# Shaping a nanobody against a bacterial antitoxin

The target is the antitoxin subunit of a toxin-antitoxin system from Desulfobacterales, or possibly one domain of it.

Target sequence: MSDLIKENFQKILQSLEMIKKRFETIKTPDDFVLSNEGITLLDSISMRLQVVGELLKKIDKHDNTFLNQYPSIEWQQIMRLRDIISHHYDSIDNEIVFDICTNHITKLETAIREILN

Starting nanobody: QVQLQESGGGLVQAGGSLRLSCVASGRTDSIEMMVWFRQAPGKERKFVAAILGSMTFYAESVKGRFTISRDNAKNTVHLQMNSLKPEDTAVYYCHSLLRDSSESYWGKGTQVTVSS

Structure prediction before any mutation:
Amino acid sequence: MSDLIKENFQKILQSLEMIKKRFETIKTPDDFVLSNEGITLLDSISMRLQVVGELLKKIDKHDNTFLNQYPSIEWQQIMRLRDIISHHYDSIDNEIVFDICTNHITKLETAIREILN
Amino acid sequence: QVQLQESGGGLVQAGGSLRLSCVASGRTDSIEMMVWFRQAPGKERKFVAAILGSMTFYAESVKGRFTISRDNAKNTVHLQMNSLKPEDTAVYYCHSLLRDSSESYWGKGTQVTVSS
Repeated sequence: MSDLIKENFQKILQSLEMIKKRFETIKTPDDFVLSNEGITLLDSISMRLQVVGELLKKIDKHDNTFLNQYPSIEWQQIMRLRDIISHHYDSIDNEIVFDICTNHITKLETAIREILN
Repeated sequence: QVQLQESGGGLVQAGGSLRLSCVASGRTDSIEMMVWFRQAPGKERKFVAAILGSMTFYAESVKGRFTISRDNAKNTVHLQMNSLKPEDTAVYYCHSLLRDSSESYWGKGTQVTVSS
């Protein structure tokens, strides 16, 4: 594994940890939109999700066969996800971000830790 | 262009089940994401479930009760709705987003009515 690929995966893990920490106080999707604190958390988590997608794009551009070694993860969809939601589905952003934080972050984190190990 | 046609709606008692289908035709190979929305009378259209590749996403109010799935061979997306509640009563719309485009398409909707 090249140093660039390893470095970018390490940055992805840092972003996933930031997402998990910022999500700690959110109990329902409405918590993201009912207060200024919630809105700030939604914006900051959304920015981290964008960074994750861009780092994956850098890995794929550097070696377009690397991610194919791990077919259990939907890498192409993850790369595209934040752009799709913000472009077409902004009014449901809190519901989808809540679901990502609840149901998708840990699986991605575990997979990346195994790739780096 | 993409055309979407929903089916499977109807009247069901609380606790019952329905299976919605959305059949896509036209440029179906360019569809990237399929989404179910619902709209109750006098309310805003709300997200229900989405599928992107094999990744699935659910509104918190339906998680554990509804399952979205995709049959690429038939260009069909399904929404299996179990443990239905009166608050699930709405018109359910299928929506598609095309890859590499800002274009998106809506179905005409199918009515789901859950009686107590």

The site is mostly helical. Its hydrophobic residues include Leu81, Ile84, Ile96 and Ile100, accompanied by polar ones such as Glu74, Arg80, His88 and Asp99. Numbering is sequential along each chain, not by an antibody scheme.

The structures here are models, so every effect on binding is a prediction. Each variant is compared with the parent, the best design so far, and its changes carry forward only if it becomes the new parent.

## Variant 1

Q: Briefly, what does E32D/G53S/F57Y do to binding?

A: It is predicted to impair it severely, and no reliable pose emerges. The binder's Phe57, in CDR2, normally nestles against target Leu81, Ile96, Ile100 and His104, where an added hydroxyl may fit poorly. The shorter Asp32 could also strain CDR1's salt bridge to target Arg80.

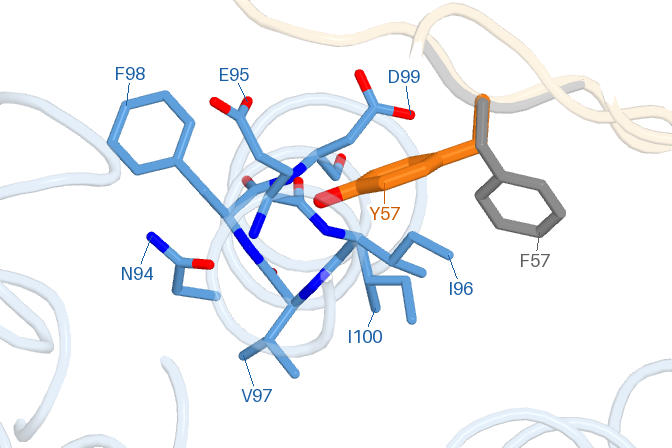
F57Y overlaid on the parent's pose near target Ile96, Asp99 and Ile100, with the old side chain gray, the new one orange and target residues blue. Only one of the repeated predictions is pictured each time, with dashes for its possible hydrogen bonds; the discussion ignores those that don't recur across predictions.

## Variant 2

Q: Does binding get worse or better with L52N/G53A/L97F?

A: Much worse, most likely. The complex becomes uncertain. Polar asparagine may be a poor substitute for the binder's Leu52, which covers target Gln77, Leu81 and Ile84, though the other changes could contribute.

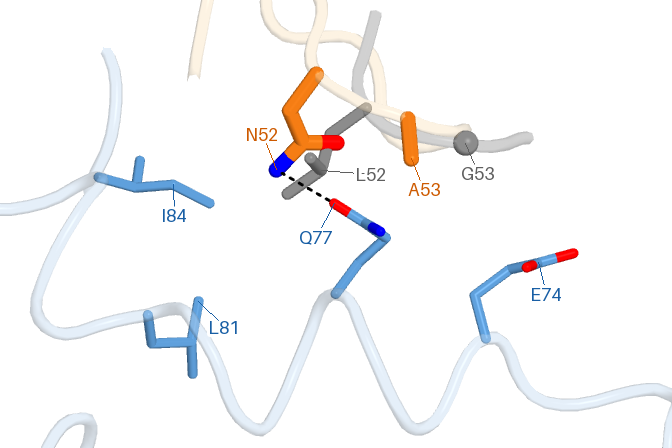
L52N and G53A beside target Glu74, Gln77, Leu81 and Ile84.

## Variant 3

Q: Suppose someone swaps in M33L/S54H/A59K. Is that an upgrade?

A: No, a steep predicted downgrade, with no dependable pose. In the parent, the binder's Met33 touches target Ile84 and its Ser54 hydrogen-bonds to target Glu74. Reshaping either might disturb the fit.

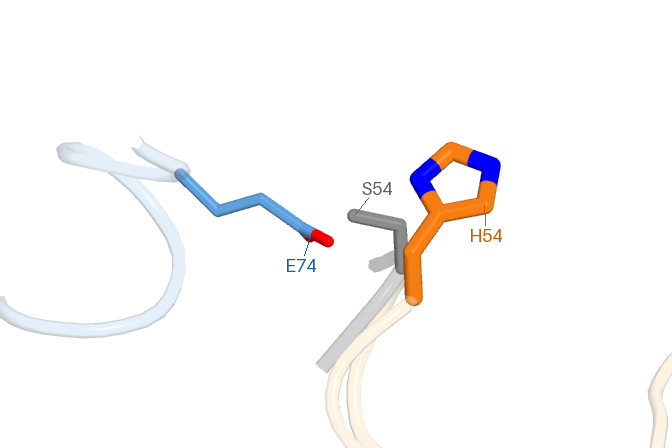
S54H beside target Glu74.

## Variant 4

Q: Could L52E/F57S/S96T boost affinity?

A: No, it likely reduces it sharply. The model cannot settle on a complex, plausibly because both CDR2 side chains covering target Leu81 turn polar, one of them charged.

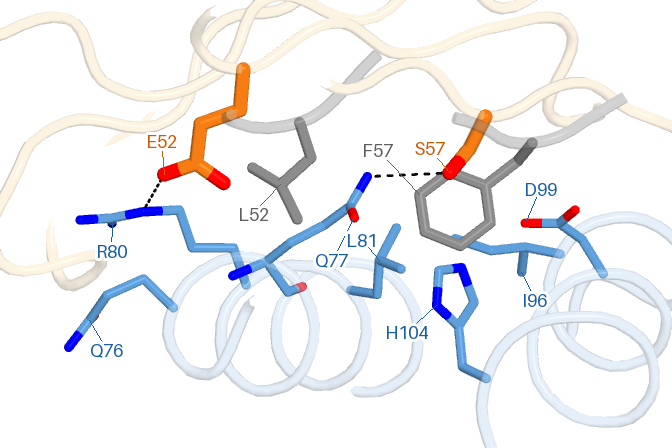
F57S and L52E near target Arg80, Leu81, Ile96 and His104.

## Variant 5

Q: In short, how does H95L affect binding?

A: It is predicted to impair it, leaving the pose in doubt. The binder's His95, in CDR3, has no steady hold on the target in this parent, so contacts do not explain the loss.

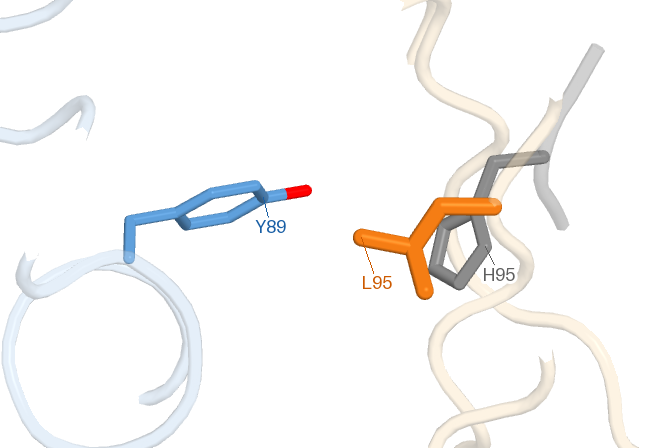
H95L near target Tyr89.

## Variant 6

Q: Is binding worse or better with G53W?

A: Far worse, most likely. The binder's Gly53 only grazes target Glu74 and Gln77, and tryptophan yields no trustworthy pose. Its large, rigid ring may not fit here.

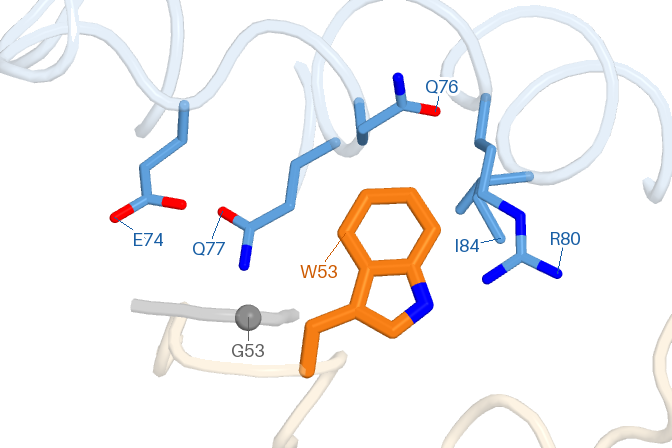
G53W near target Glu74, Gln77 and Arg80.

## Variant 7

Q: Would F57I/A59S/S102K be an upgrade?

A: No, a predicted downgrade, with uncertain docking. The binder's Ala59 and Ser102 hardly meet the target, so suspicion falls on position 57, where branched isoleucine may cover less than a flat ring.

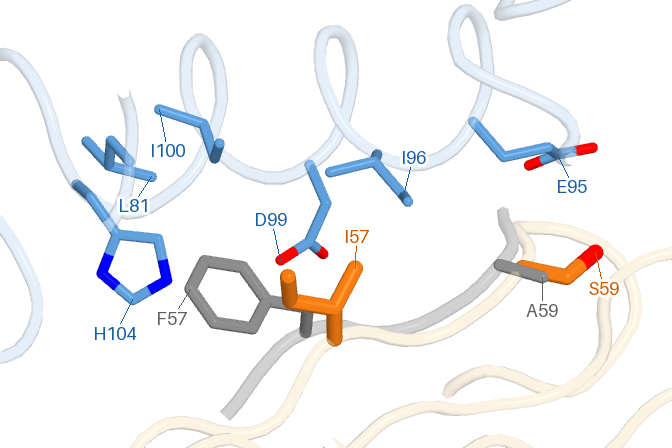
F57I and A59S near target Leu81, Glu95, Ile96 and Ile100.

## Variant 8

Q: Could E32Q strengthen binding?

A: Yes, it likely gives a large boost, and this becomes the parent. The binder's Gln32 keeps contact with target Ile84 but gives up the salt bridge to Arg80. The contacts do not explain the gain, but the bridge appears dispensable here.

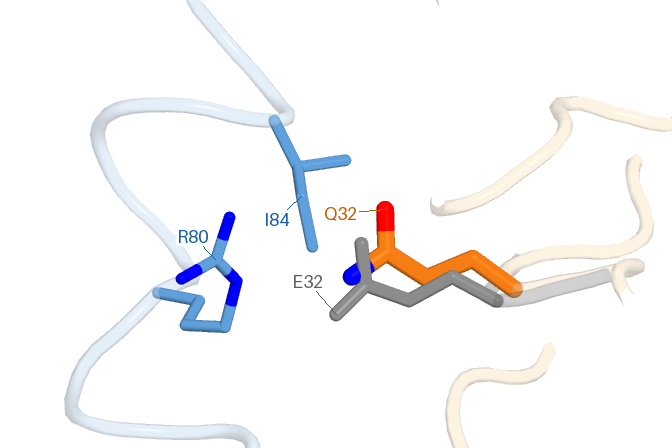
E32Q beside target Arg80 and Ile84.

## Variant 9

Q: Briefly, F57L and binding?

A: It is predicted to weaken it. The binder's Leu57 keeps target Leu81 and reaches Ile96 and Asp99, but lets go of Ile100 and His104. The binder's Ser54 also loses its backbone hydrogen bond to target Glu74. Hydrophobicity alone seems insufficient without the right reach.

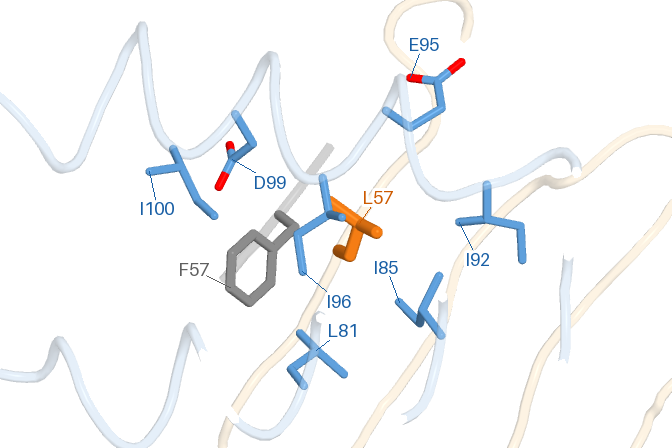
F57L among target Leu81, Ile96, Asp99 and Ile100.

## Variant 10

Q: Does L52S/G53S/S102R make binding worse or better?

A: Worse, most likely. The binder's small Ser52 retains target Ile84 but loses Gln77 and Leu81, and the pose shifts. A new hydrogen bond from binder Ser53 to target Gln77 apparently cannot compensate, while binder Arg102 only skims the surface.

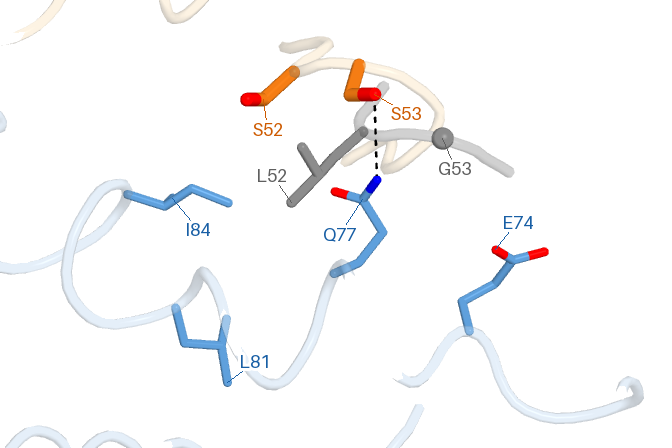
L52S and G53S near target Gln77, Leu81 and Ile84.

## Variant 11

Q: Suppose G53L/F57M/S102A goes in. Is that an upgrade?

A: No, more of a wash in the prediction, so the parent stays. The binder's Leu53 gains target Gln76, Gln77 and Arg80. Its Met57 touches target Asp99 and Ile100 but misses Leu81 and His104, and the framework releases target Ile92. Gains and losses may cancel.

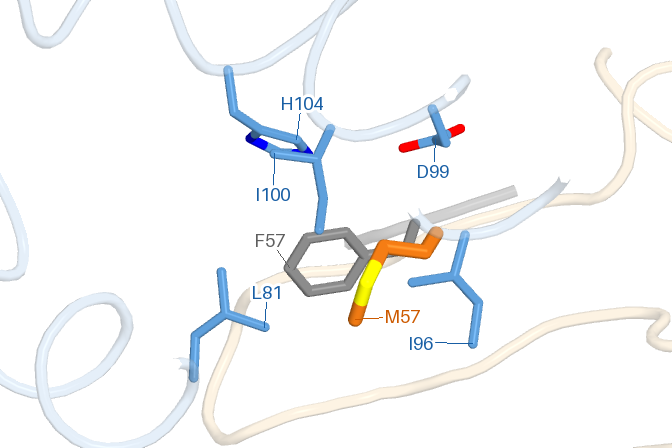
F57M near target Leu81, Asp99, Ile100 and His104.

## Variant 12

Q: Could Q32L/L52N/G53R raise affinity?

A: No, it likely lowers it greatly, and no convincing complex forms. Binder position 52 again turns polar beside target Leu81, and the new arginine might be repelled by target Arg80. No single change can be blamed.

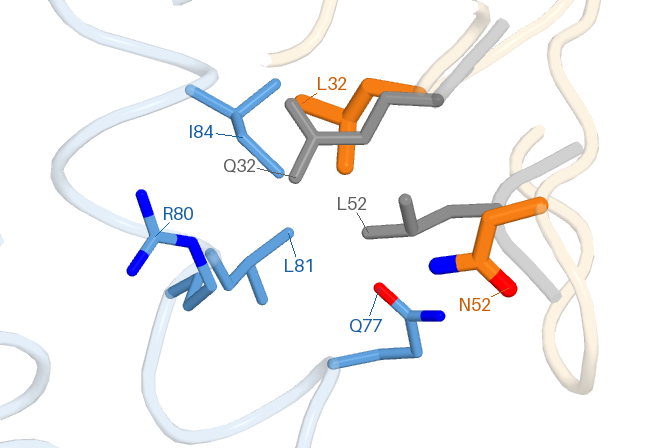
L52N and Q32L overlaid on the parent's pose near target Arg80, Leu81 and Ile84.

## Variant 13

Q: In brief, what does F57N do?

A: It is predicted to impair binding badly, with no credible pose. This lone change suggests that a small polar amide cannot replace the binder's ring against target Leu81, Ile100 and His104.

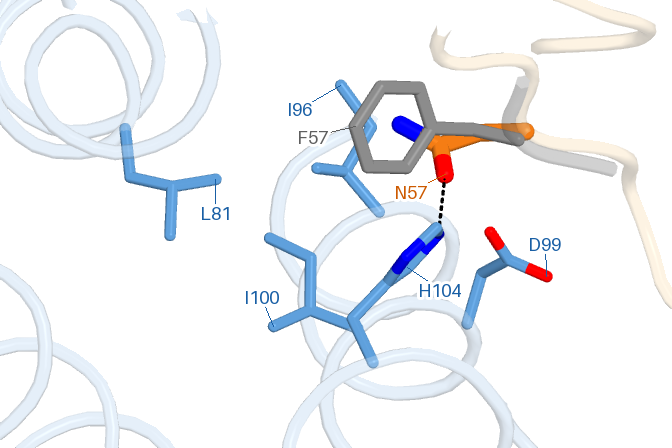
F57N near target Leu81, Ile100 and His104.

## Variant 14

Q: Does binding get worse or better with S54Q?

A: Most likely neither, and the parent stays. The binder's Gln54 keeps the backbone hydrogen bond to target Glu74 and trades the side-chain bond for simple contact. Serine's hydroxyl seems optional.

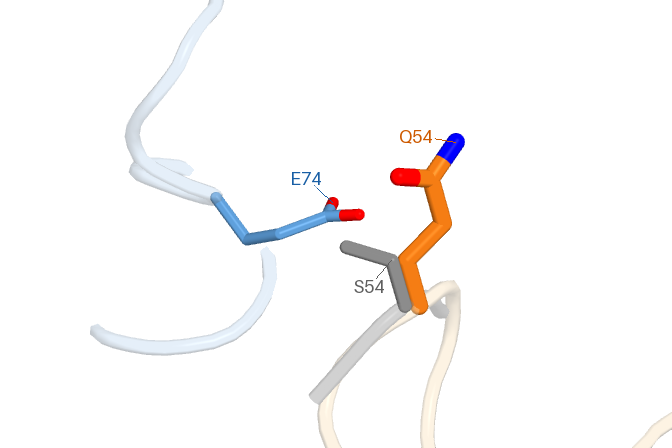
S54Q beside target Glu74.

## Variant 15

Q: Would swapping in M55V/H95R/L97H be an upgrade?

A: No, a major predicted downgrade, with an unresolved pose. Valine may be too short to replace the binder's Met55 against target Glu74 and Ile78, but the CDR3 changes could matter as much.

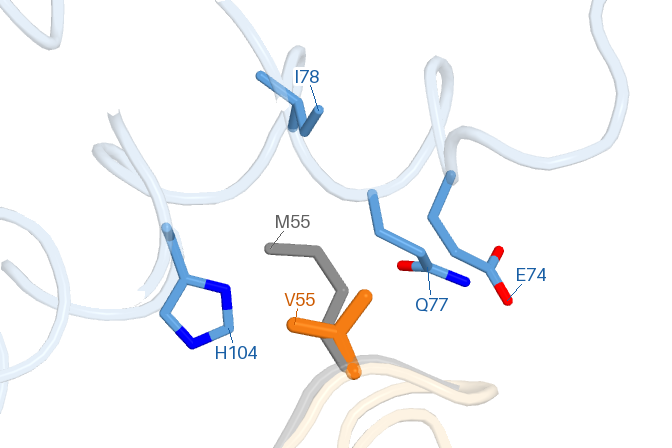
M55V overlaid on the parent's pose near target Glu74, Ile78 and His104.

## Variant 16

Q: Could S54Q/T56P/S104H boost binding?

A: Yes, it likely does, and all three changes carry forward. The binder's new His104, in CDR3, reaches target His88. Its Gln54 and Pro56 preserve backbone hydrogen bonds to target Glu74 and His104, respectively, and proline may stiffen CDR2. Since S54Q alone looks neutral, the gain probably involves one or both of the others.

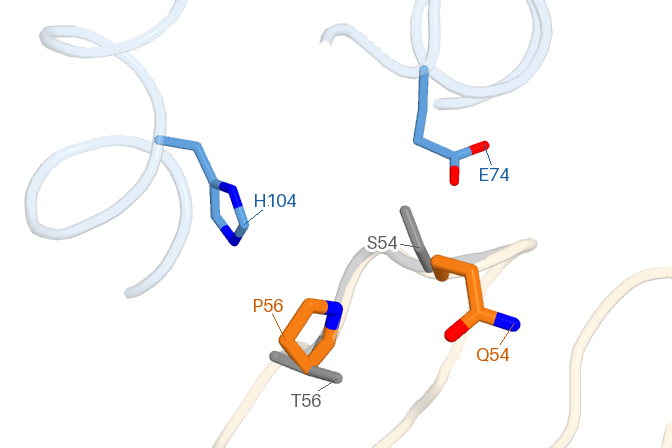
T56P and S54Q beside target Glu74 and His104.

## Variant 17

Q: Briefly, how does Q32E/M55L/L97H affect binding?

A: It is predicted to improve it, making this the parent. The binder's His97 extends beyond target His88 to Ile84 and Tyr89, and binder His104 gains a hydrogen bond to target His88. Binder Leu55 keeps target Glu74 and His104 but drops Ile78.

Restoring the binder's Glu32 brings back the salt bridge to target Arg80. Given variant 8, the broader CDR3 contact is a more plausible explanation, though nothing isolates it.

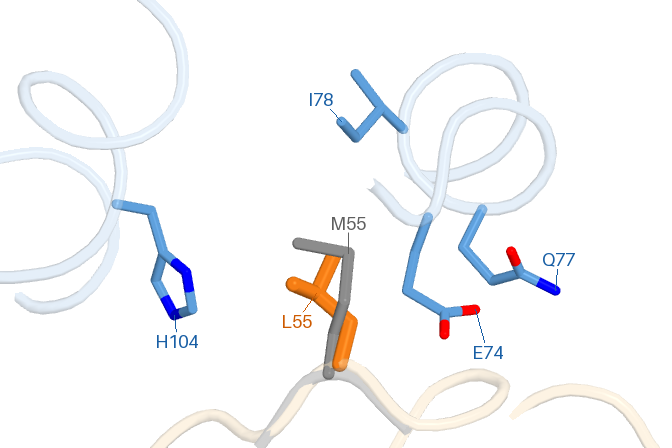
M55L near target Glu74, Ile78 and His104.

## Variant 18

Q: Is binding worse or better with V35I/L52F/P56L?

A: Much worse, most likely, and the pose is no longer reliable. Larger side chains may crowd the binder's position 35 against target Tyr89, or its position 52 against target Leu81 and Ile84. Losing proline could also loosen CDR2.

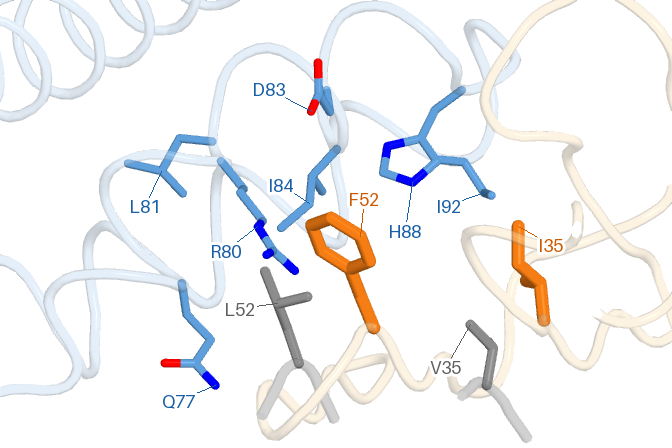
L52F and V35I near target Leu81, Ile84, His88 and Ile92.

## Variant 19

Q: Suppose someone tries E32D/L52I/S96T. Is that an upgrade?

A: No, a large predicted downgrade. The binder's Asp32 keeps the bridge to target Arg80 and hydrogen-bonds to His88, but its Ile52 holds only target Ile84. Binder Phe57 loses target Leu81 and His104, and Pro56 loses its backbone hydrogen bond. Extra polar contact apparently cannot offset a loosened CDR2.

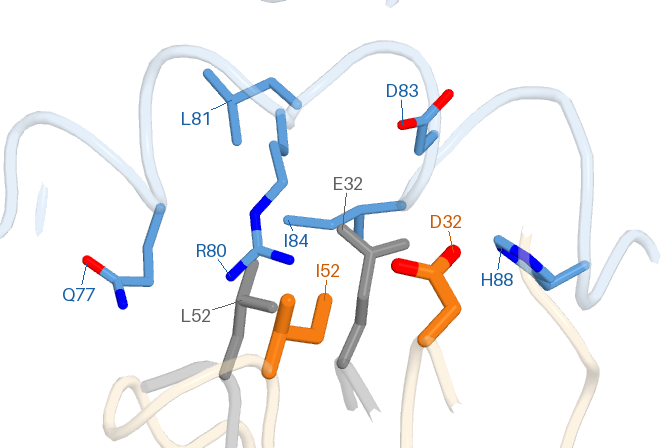
L52I and E32D near target Arg80, Leu81, Ile84 and His88.

## What this target wants

The best design is variant 17, which carries S54Q/M55L/T56P/L97H/S104H relative to the start. Its modeled interface is confident, and its predicted binding is far better than the starting nanobody's.

Final sequence: QVQLQESGGGLVQAGGSLRLSCVASGRTDSIEMMVWFRQAPGKERKFVAAILGQLPFYAESVKGRFTISRDNAKNTVHLQMNSLKPEDTAVYYCHSHLRDSSEHYWGKGTQVTVSS

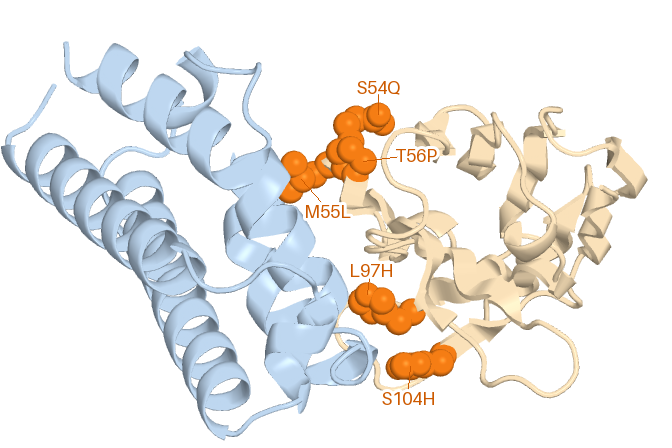
The final complex, with the target pale blue, the binder pale orange and side chains that differ from the start as orange spheres.

The predictions favor a hydrophobic CDR2 core, with Leu52 against target Leu81 and Ile84, and Phe57 spanning target Leu81, Ile96, Ile100 and His104. No variant replacing either comes out ahead. Backbone hydrogen bonds at the edge, such as binder Pro56 to target His104, leave more freedom of side chain.

In CDR3, the favored design uses histidines, which can both pack and hydrogen-bond, at positions 95, 97 and 104 around target His88 and Tyr89. Its framework stays unchanged: Phe37 and Phe47 cover target Ile92, and Lys63 pairs with target Asp99. Binder position 32 can be glutamine or glutamate, depending on the other changes present.

The predictions argue against polar or reshaped side chains at binder positions 52 and 57, tryptophan at 53 and leucine at 95. Above all, they favor keeping target Leu81 covered over collecting new polar contacts.